Researcher: A proline sits in a surface loop of our target, a carbonic anhydrase from Actinomycetota, and a 68-residue minibinder lies against it.

The target sequence is: MVAQEFVPSVDQLIERNKQFASETKNLELNAAPDMRLVVVACMDARMNIAEILGLETGDAHILRNAGGVVTDDVLRSICLSQRLLGTREIILLHHTDCGMQKVNETNFVNELRAEFGVEPNWAIEAFEDPYLDTQKSMQKVTENPFVDASNMCGFVYDVDSGLLHQVEEVI

The starting binder is: SRYTTAELEAIRAEYRPILRSLGEQIHEAKREAVEAGGITDELLRLIARFSEAFPILLGVHNELKRRQ

Backbone model:
Amino acid sequence: MVAQEFVPSVDQLIERNKQFASETKNLELNAAPDMRLVVVACMDARMNIAEILGLETGDAHILRNAGGVVTDDVLRSICLSQRLLGTREIILLHHTDCGMQKVNETNFVNELRAEFGVEPNWAIEAFEDPYLDTQKSMQKVTENPFVDASNMCGFVYDVDSGLLHQVEEVI
Amino acid sequence: SRYTTAELEAIRAEYRPILRSLGEQIHEAKREAVEAGGITDELLRLIARFSEAFPILLGVHNELKRRQ
């Protein structure tokens, strides 16, 4: 019931970064992803995308947001990734036990409106079923004229087992 | 449910090849739009047709899966 006192972590993160830098050897990485891959995933703290997919530093662009949903900014980022840095493959990655499955959009927006006197100009993008939302997300990418969707797959990561389950293509 | 399983299967059989063809045409039209130097009327028309039809197939596909 009583909230924990918050202690900022900036000094700790600075010190951790000094350790990281002291152990880092000469990094000769290209800005362009070696696997030509962009991953869109939920920002859930339980997910280390590189570890889940076995990626090395420099292999892929990794985009994170609440729910791993395809928003306008995700589409903008994919377009830039493809056109400027040569990616060709898209992975859409949802997961089980996602916080966005538990959000009542109407109540959430009403609480913001009550507190601030206005509502946000962006959609919450809550979903009930991560498999269904991944299918809808693949539609959104295909429908966007600026993005090449010819090499795209969707997955749901099971937070309990660690396994990826490929989302069934509708077409 | 408004539709029988057989009716849903018939809808899927009709719509799936149409959407598969539209998807292929969209991919080709995106490449042609790059060569033309801009988004073409053809690309927009194909996207509009896809956007109208896809939710129908999606709903049918997932309802048939639920009934399995």

How do they meet?

Modeller: The structures are predicted, and each replacement's effect is inferred from a model's score for the interface, not measured. The binder has two helices. Its I39, L43 and I47 gather around that proline, target P145, while its K30 hydrogen-bonds to the loop's backbone. Binder F54 and L58 lie along a neighbouring target helix, and binder R16, L19 and R20 meet the target's C-terminal tail.

Researcher: What does E9→L do in the binder's first helix?

Modeller: The score is essentially unchanged. Neither glutamate nor leucine has a lasting contact with the target here, and the starting design remains the running best.

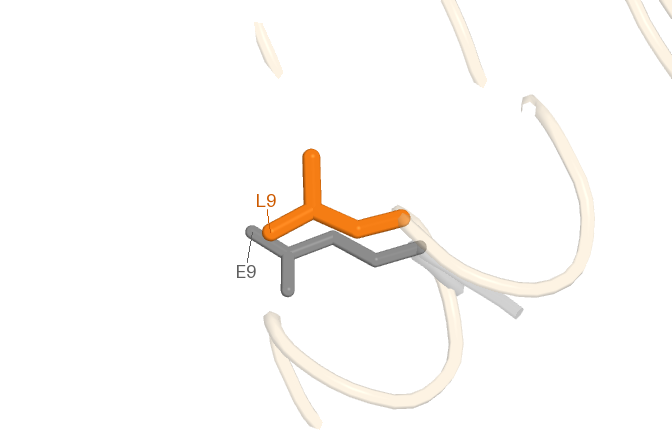
E9→L, with the old side chain gray and the new one orange; target residues, blue in close-ups, are too distant to appear. These views use one predicted model apiece and draw its polar contacts as dashes; some don't hold up in repeat predictions, and the text doesn't count them.

Researcher: And K65→R, near the end of the second helix?

Modeller: By the model, this mutant is about as likely to bind. Lysine forms a salt bridge with target E168, whereas arginine only grazes E168 and Y131, which suggests the bridge contributes little. K65 stays.

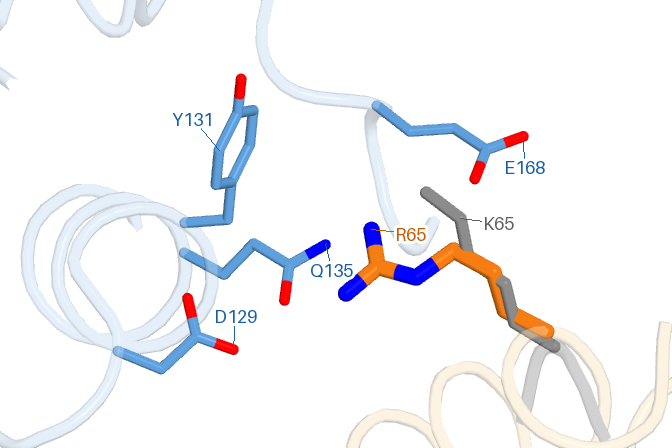
K65→R beside target D129, Y131, Q135 and E168.

Researcher: What about K30→D in the first helix?

Modeller: The modelled interaction gets far weaker, so lysine stays. It donates hydrogen bonds to the backbone of target T142, N144 and V147, and with aspartate the binder cannot be placed reliably. Backbone carbonyl oxygens suit a positive amine, and a short, negative side chain probably offers them nothing.

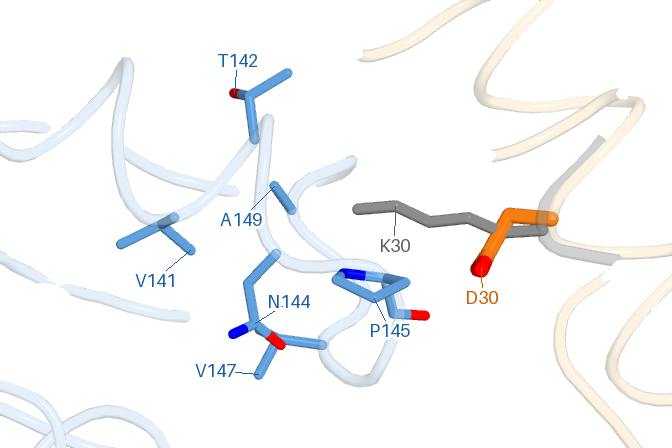
K30→D laid onto the earlier pose, with target T142, N144, P145 and V147.

Researcher: Suppose E9→L and E24→P in the first helix come with F50→H and H61→Y in the second.

Modeller: That mutant is superior by the score and becomes the running best, with all four replacements. Positions 9 and 24 stay clear of the target. H50 keeps phenylalanine's contacts with target T142 and E143, leaves I171, and adds a hydrogen bond to E143. Position 61 shifts from target E168 and V170 to L132 and I171.

Elsewhere, binder I26 gains target T142, binder S51 gains a backbone hydrogen bond with E143, and binder L19 and R20 lose I171. A polar ring plausibly suits the glutamate, but no single replacement can take the credit.

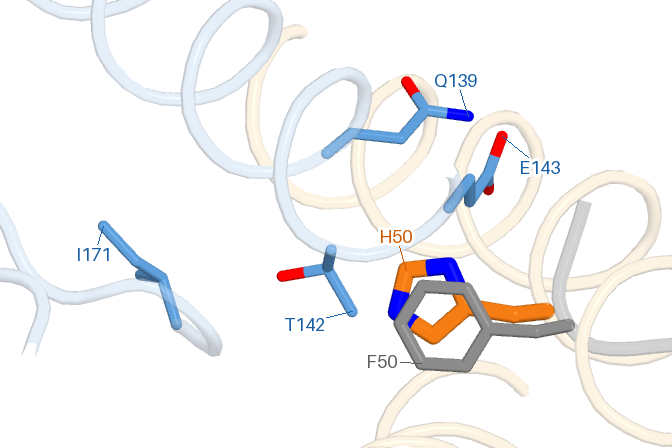
F50→H among target Q139, T142, E143 and I171.

Researcher: How does Y15→W fare in the first helix?

Modeller: The modelled interaction gets stronger, making this the running best. Neither ring touches the target consistently, so the contacts don't explain the gain.

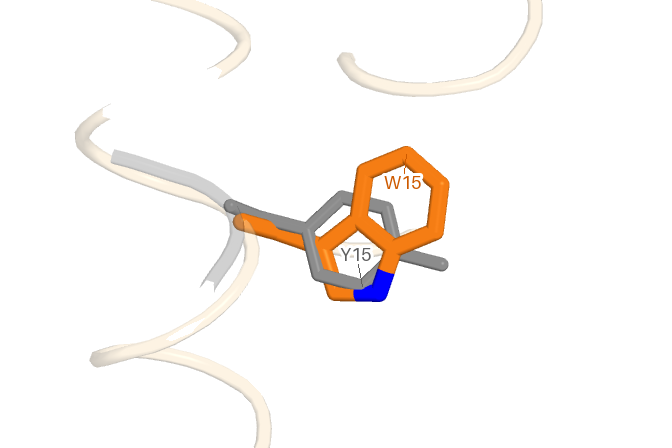
Y15→W, with no target residue near enough to draw.

Researcher: What follows from L19→K, I47→L, F54→Y and N62→D together?

Modeller: The mutant is far inferior by the score and is dropped. Binder L19 rests against target V170, but lysine only brushes E169 and I171. Y54 adds a hydrogen bond to the backbone of target Q135 and loses phenylalanine's contact with K136. Positions 47 and 62 keep their partners, while binder R16, R20 and H50 lose their links to target I171, V170 and Q139, respectively. A looser hold on the hydrophobic tail may be responsible, though the replacements can't be separated.

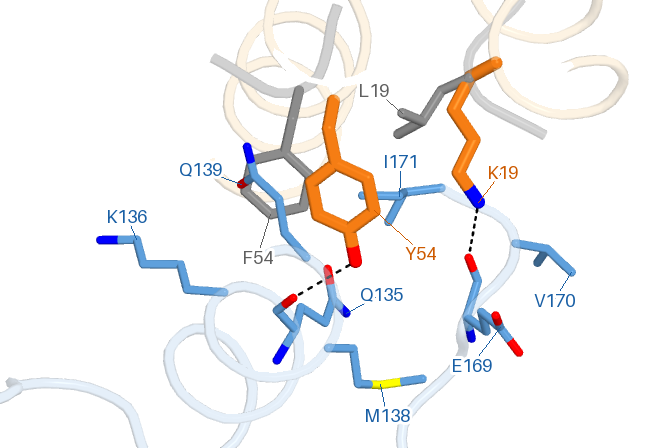
F54→Y and L19→K with target Q135, K136, Q139, E169, V170 and I171.

Researcher: And E52→R in the second helix?

Modeller: The modelled interaction holds level. Neither side chain engages the target, which probably explains why reversing the charge matters so little. E52 stays.

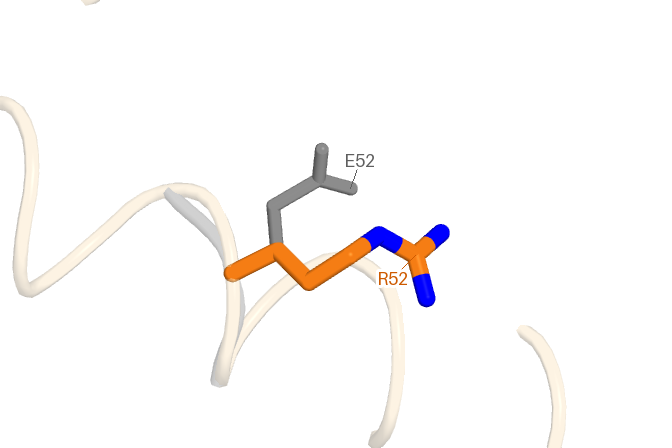
E52→R, with no target residue within drawing range.

Researcher: Take L19→D, K30→V, F54→M and Y61→I.

Modeller: By the model, binding is far less likely, and the running best stands. No reliable arrangement emerges, so new contacts are unknown. Valine cannot make K30's hydrogen bonds, which now include target V141. The other replacements alter side chains that cover target V170 and I171, and could also contribute.

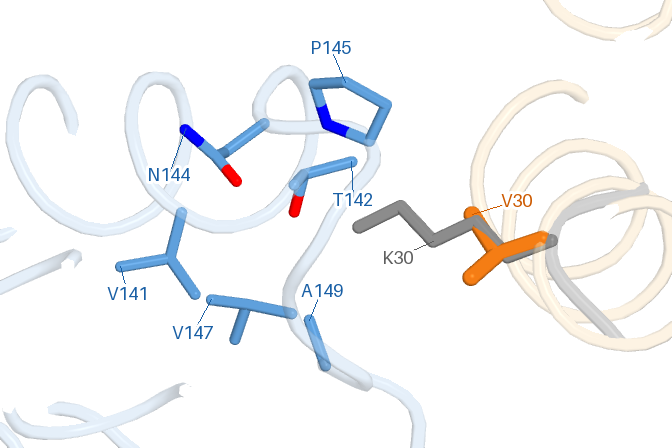
K30→V laid onto the earlier pose, near target V141, T142, N144 and V147.

Researcher: What about R16→E, K30→H, L43→Y and L57→T?

Modeller: This mutant is far inferior by the score, has no dependable placement, and is set aside. Binder L43 and L57 only skim the target in the running best, but R16 bonds to the backbone of target I171, and K30 to the loop. Histidine is shorter than lysine and mostly uncharged, so it may substitute poorly, although its effect isn't isolated.

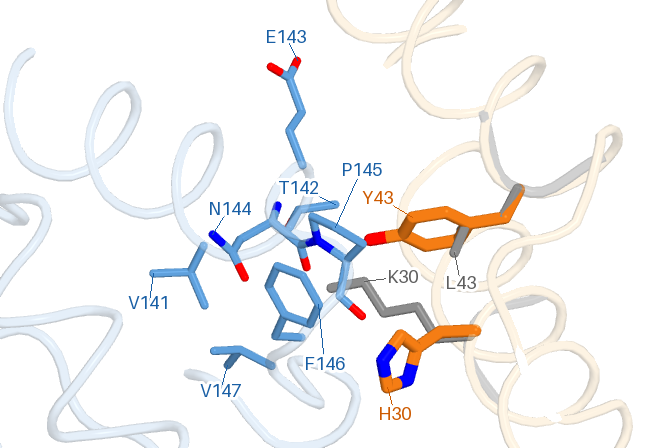
K30→H and L43→Y laid onto the earlier pose, beside target V141 through V147.

Researcher: How do L19→F, K30→A, I47→F and S51→W turn out?

Modeller: The modelled interaction becomes much weaker, the binder's position is uncertain, and none is kept. Alanine removes the amine that holds the loop. Large rings at 47 and 51 might also crowd target E143, which both original residues touch, and position 19 gains bulk beside target V170.

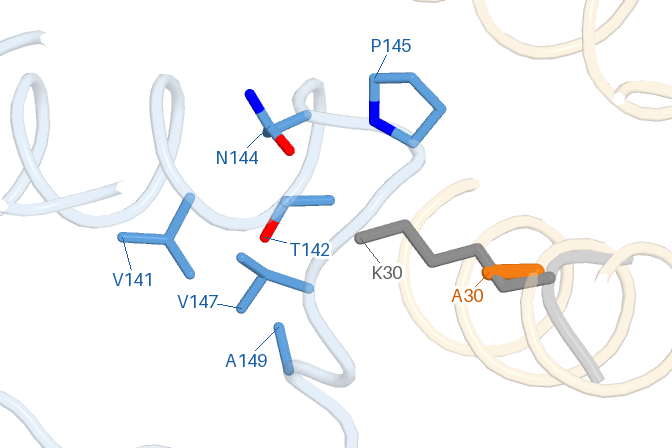
K30→A laid onto the earlier pose, facing target V141, T142, N144 and V147.

Researcher: Consider T5→I, A10→E, H27→E and I47→H.

Modeller: It is far less likely to bind, by the model, so the running best is unchanged. Binder positions 5 and 10 start away from the interface, whereas H27 lies against target A149 and S150, and I47 against target E143 and P145. Added charge or polarity may spoil that packing, but there is no trustworthy complex to confirm it.

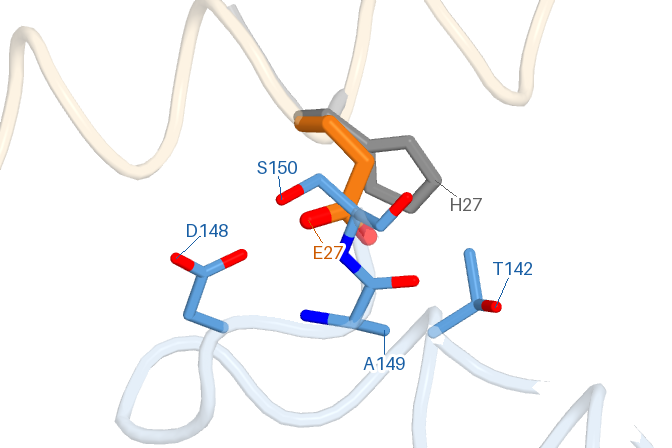
H27→E laid onto the earlier pose, with target T142, D148, A149 and S150.

Researcher: And R16→H, I26→Y, I39→V and F54→Y?

Modeller: By the score it is far inferior, and it is discarded. The original residues span the site: R16 at the target's tail, I26 at T142, I39 at P145 and F146, and F54 along its helix. The mutant cannot be positioned with confidence. F54→Y has now appeared in two much weaker predictions, but never alone, so it is only a suspect.

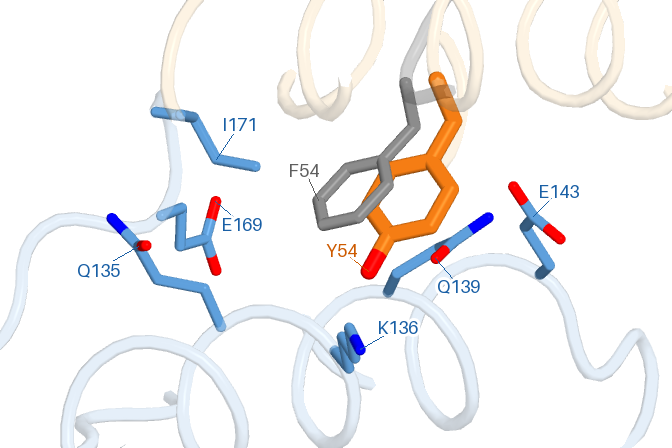
F54→Y laid onto the earlier pose, among target Q135, K136, Q139 and I171.

Researcher: What does H50→Y do alone?

Modeller: The modelled interaction weakens, so histidine stays. Both rings lie against target Q139, T142 and E143, but tyrosine hydrogen-bonds to E169 instead of E143. Binder S51 also trades its backbone hydrogen bond with E143 for another kind. Histidine's shorter reach seems better matched to that glutamate.

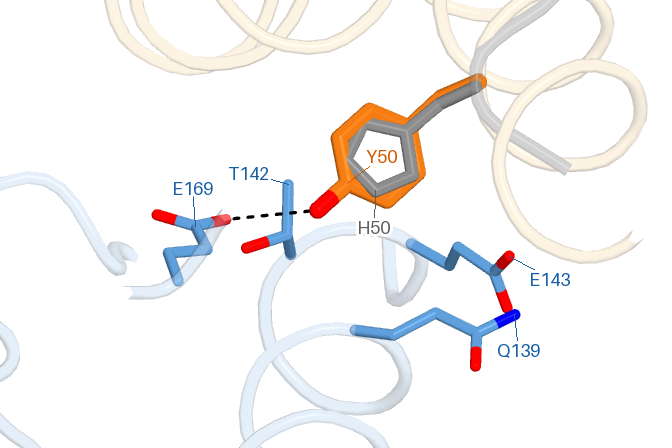
H50→Y with target Q139, T142, E143 and E169.

Researcher: What about P55→N, inside the second helix?

Modeller: This mutant is more likely to bind, by the model, and becomes the running best. Proline makes no lasting contact, and asparagine only grazes target Q139. Meanwhile binder I47 loses target P145, and binder K65 loses a salt bridge with target D129. Those contacts hardly explain a gain. Proline lacks the backbone NH that helices use for hydrogen bonding, so removing it may steady the helix.

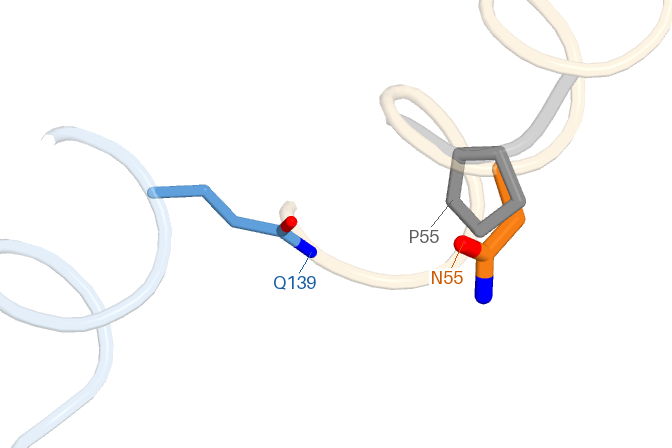
P55→N next to target Q139.

Researcher: And I47→Y, in the same helix?

Modeller: It is inferior by the score, and isoleucine stays. Tyrosine keeps target E143 and adds P145, but contacts at the tail rearrange. Binder R16, L19 and R20 all leave target V170, the arginines bond to E169, and binder Y61 picks up V170. The larger ring may nudge the binder into a less favorable fit.

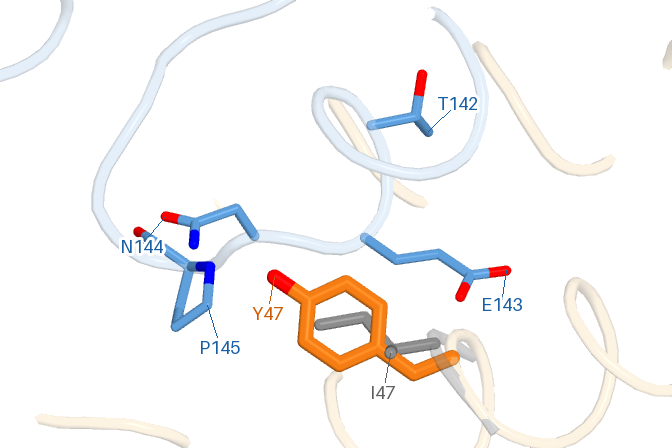
I47→Y beside target T142, E143, N144 and P145.

Researcher: How does R16→Q compare, in the first helix?

Modeller: The score is about the same, so R16 remains. Glutamine likewise touches target V170 and hydrogen-bonds to the backbone of I171, suggesting that a positive charge isn't required here.

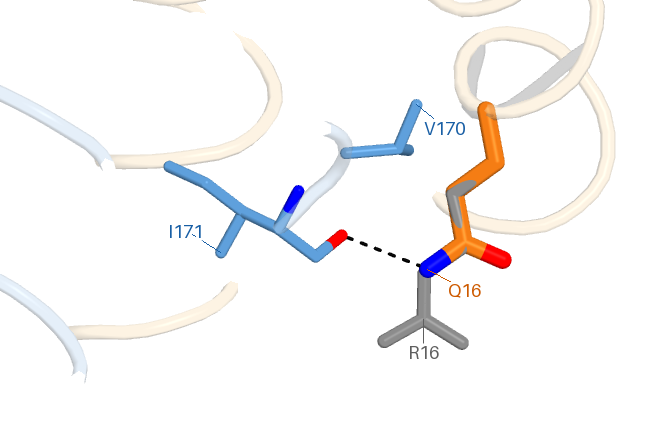
R16→Q with target V170 and I171.

Researcher: Which design is best overall?

Modeller: The one carrying E9→L, Y15→W, E24→P, F50→H, P55→N and H61→Y. It is far superior to the start by the score, and its interface is confidently predicted.

Its sequence is: SRYTTAELLAIRAEWRPILRSLGPQIHEAKREAVEAGGITDELLRLIARHSEAFNILLGVYNELKRRQ

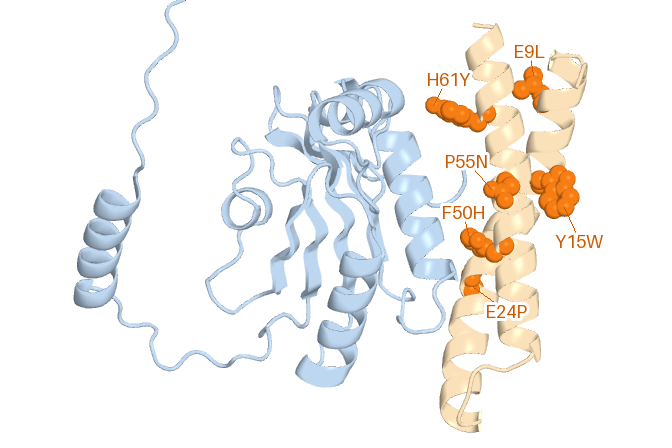
The final complex, with the target pale blue, the binder pale orange, and side chains that differ from the start as orange spheres.

Researcher: What does this target want from a binder?

Modeller: The predictions favor lysine at binder position 30, bonding to the backbone of target V141, T142, N144 and V147. Every mutant lacking it fares far worse, although only aspartate appears alone. Around that loop, the best design keeps isoleucines at 26, 39 and 47 and histidine at 27, while H50 and S51 hydrogen-bond to target E143.

Binder F54, L58 and Y61 supply hydrophobic surface along the target's helix, and L19 and L57 do so at its tail, though their individual contributions are untested. Position 16 accepts arginine or glutamine as a hydrogen-bond donor. The predictions also favor tryptophan at 15 and asparagine over proline at 55, with little direct contact. They argue against tyrosine at 47 or 50 and, most strongly, against giving up the lysine at 30.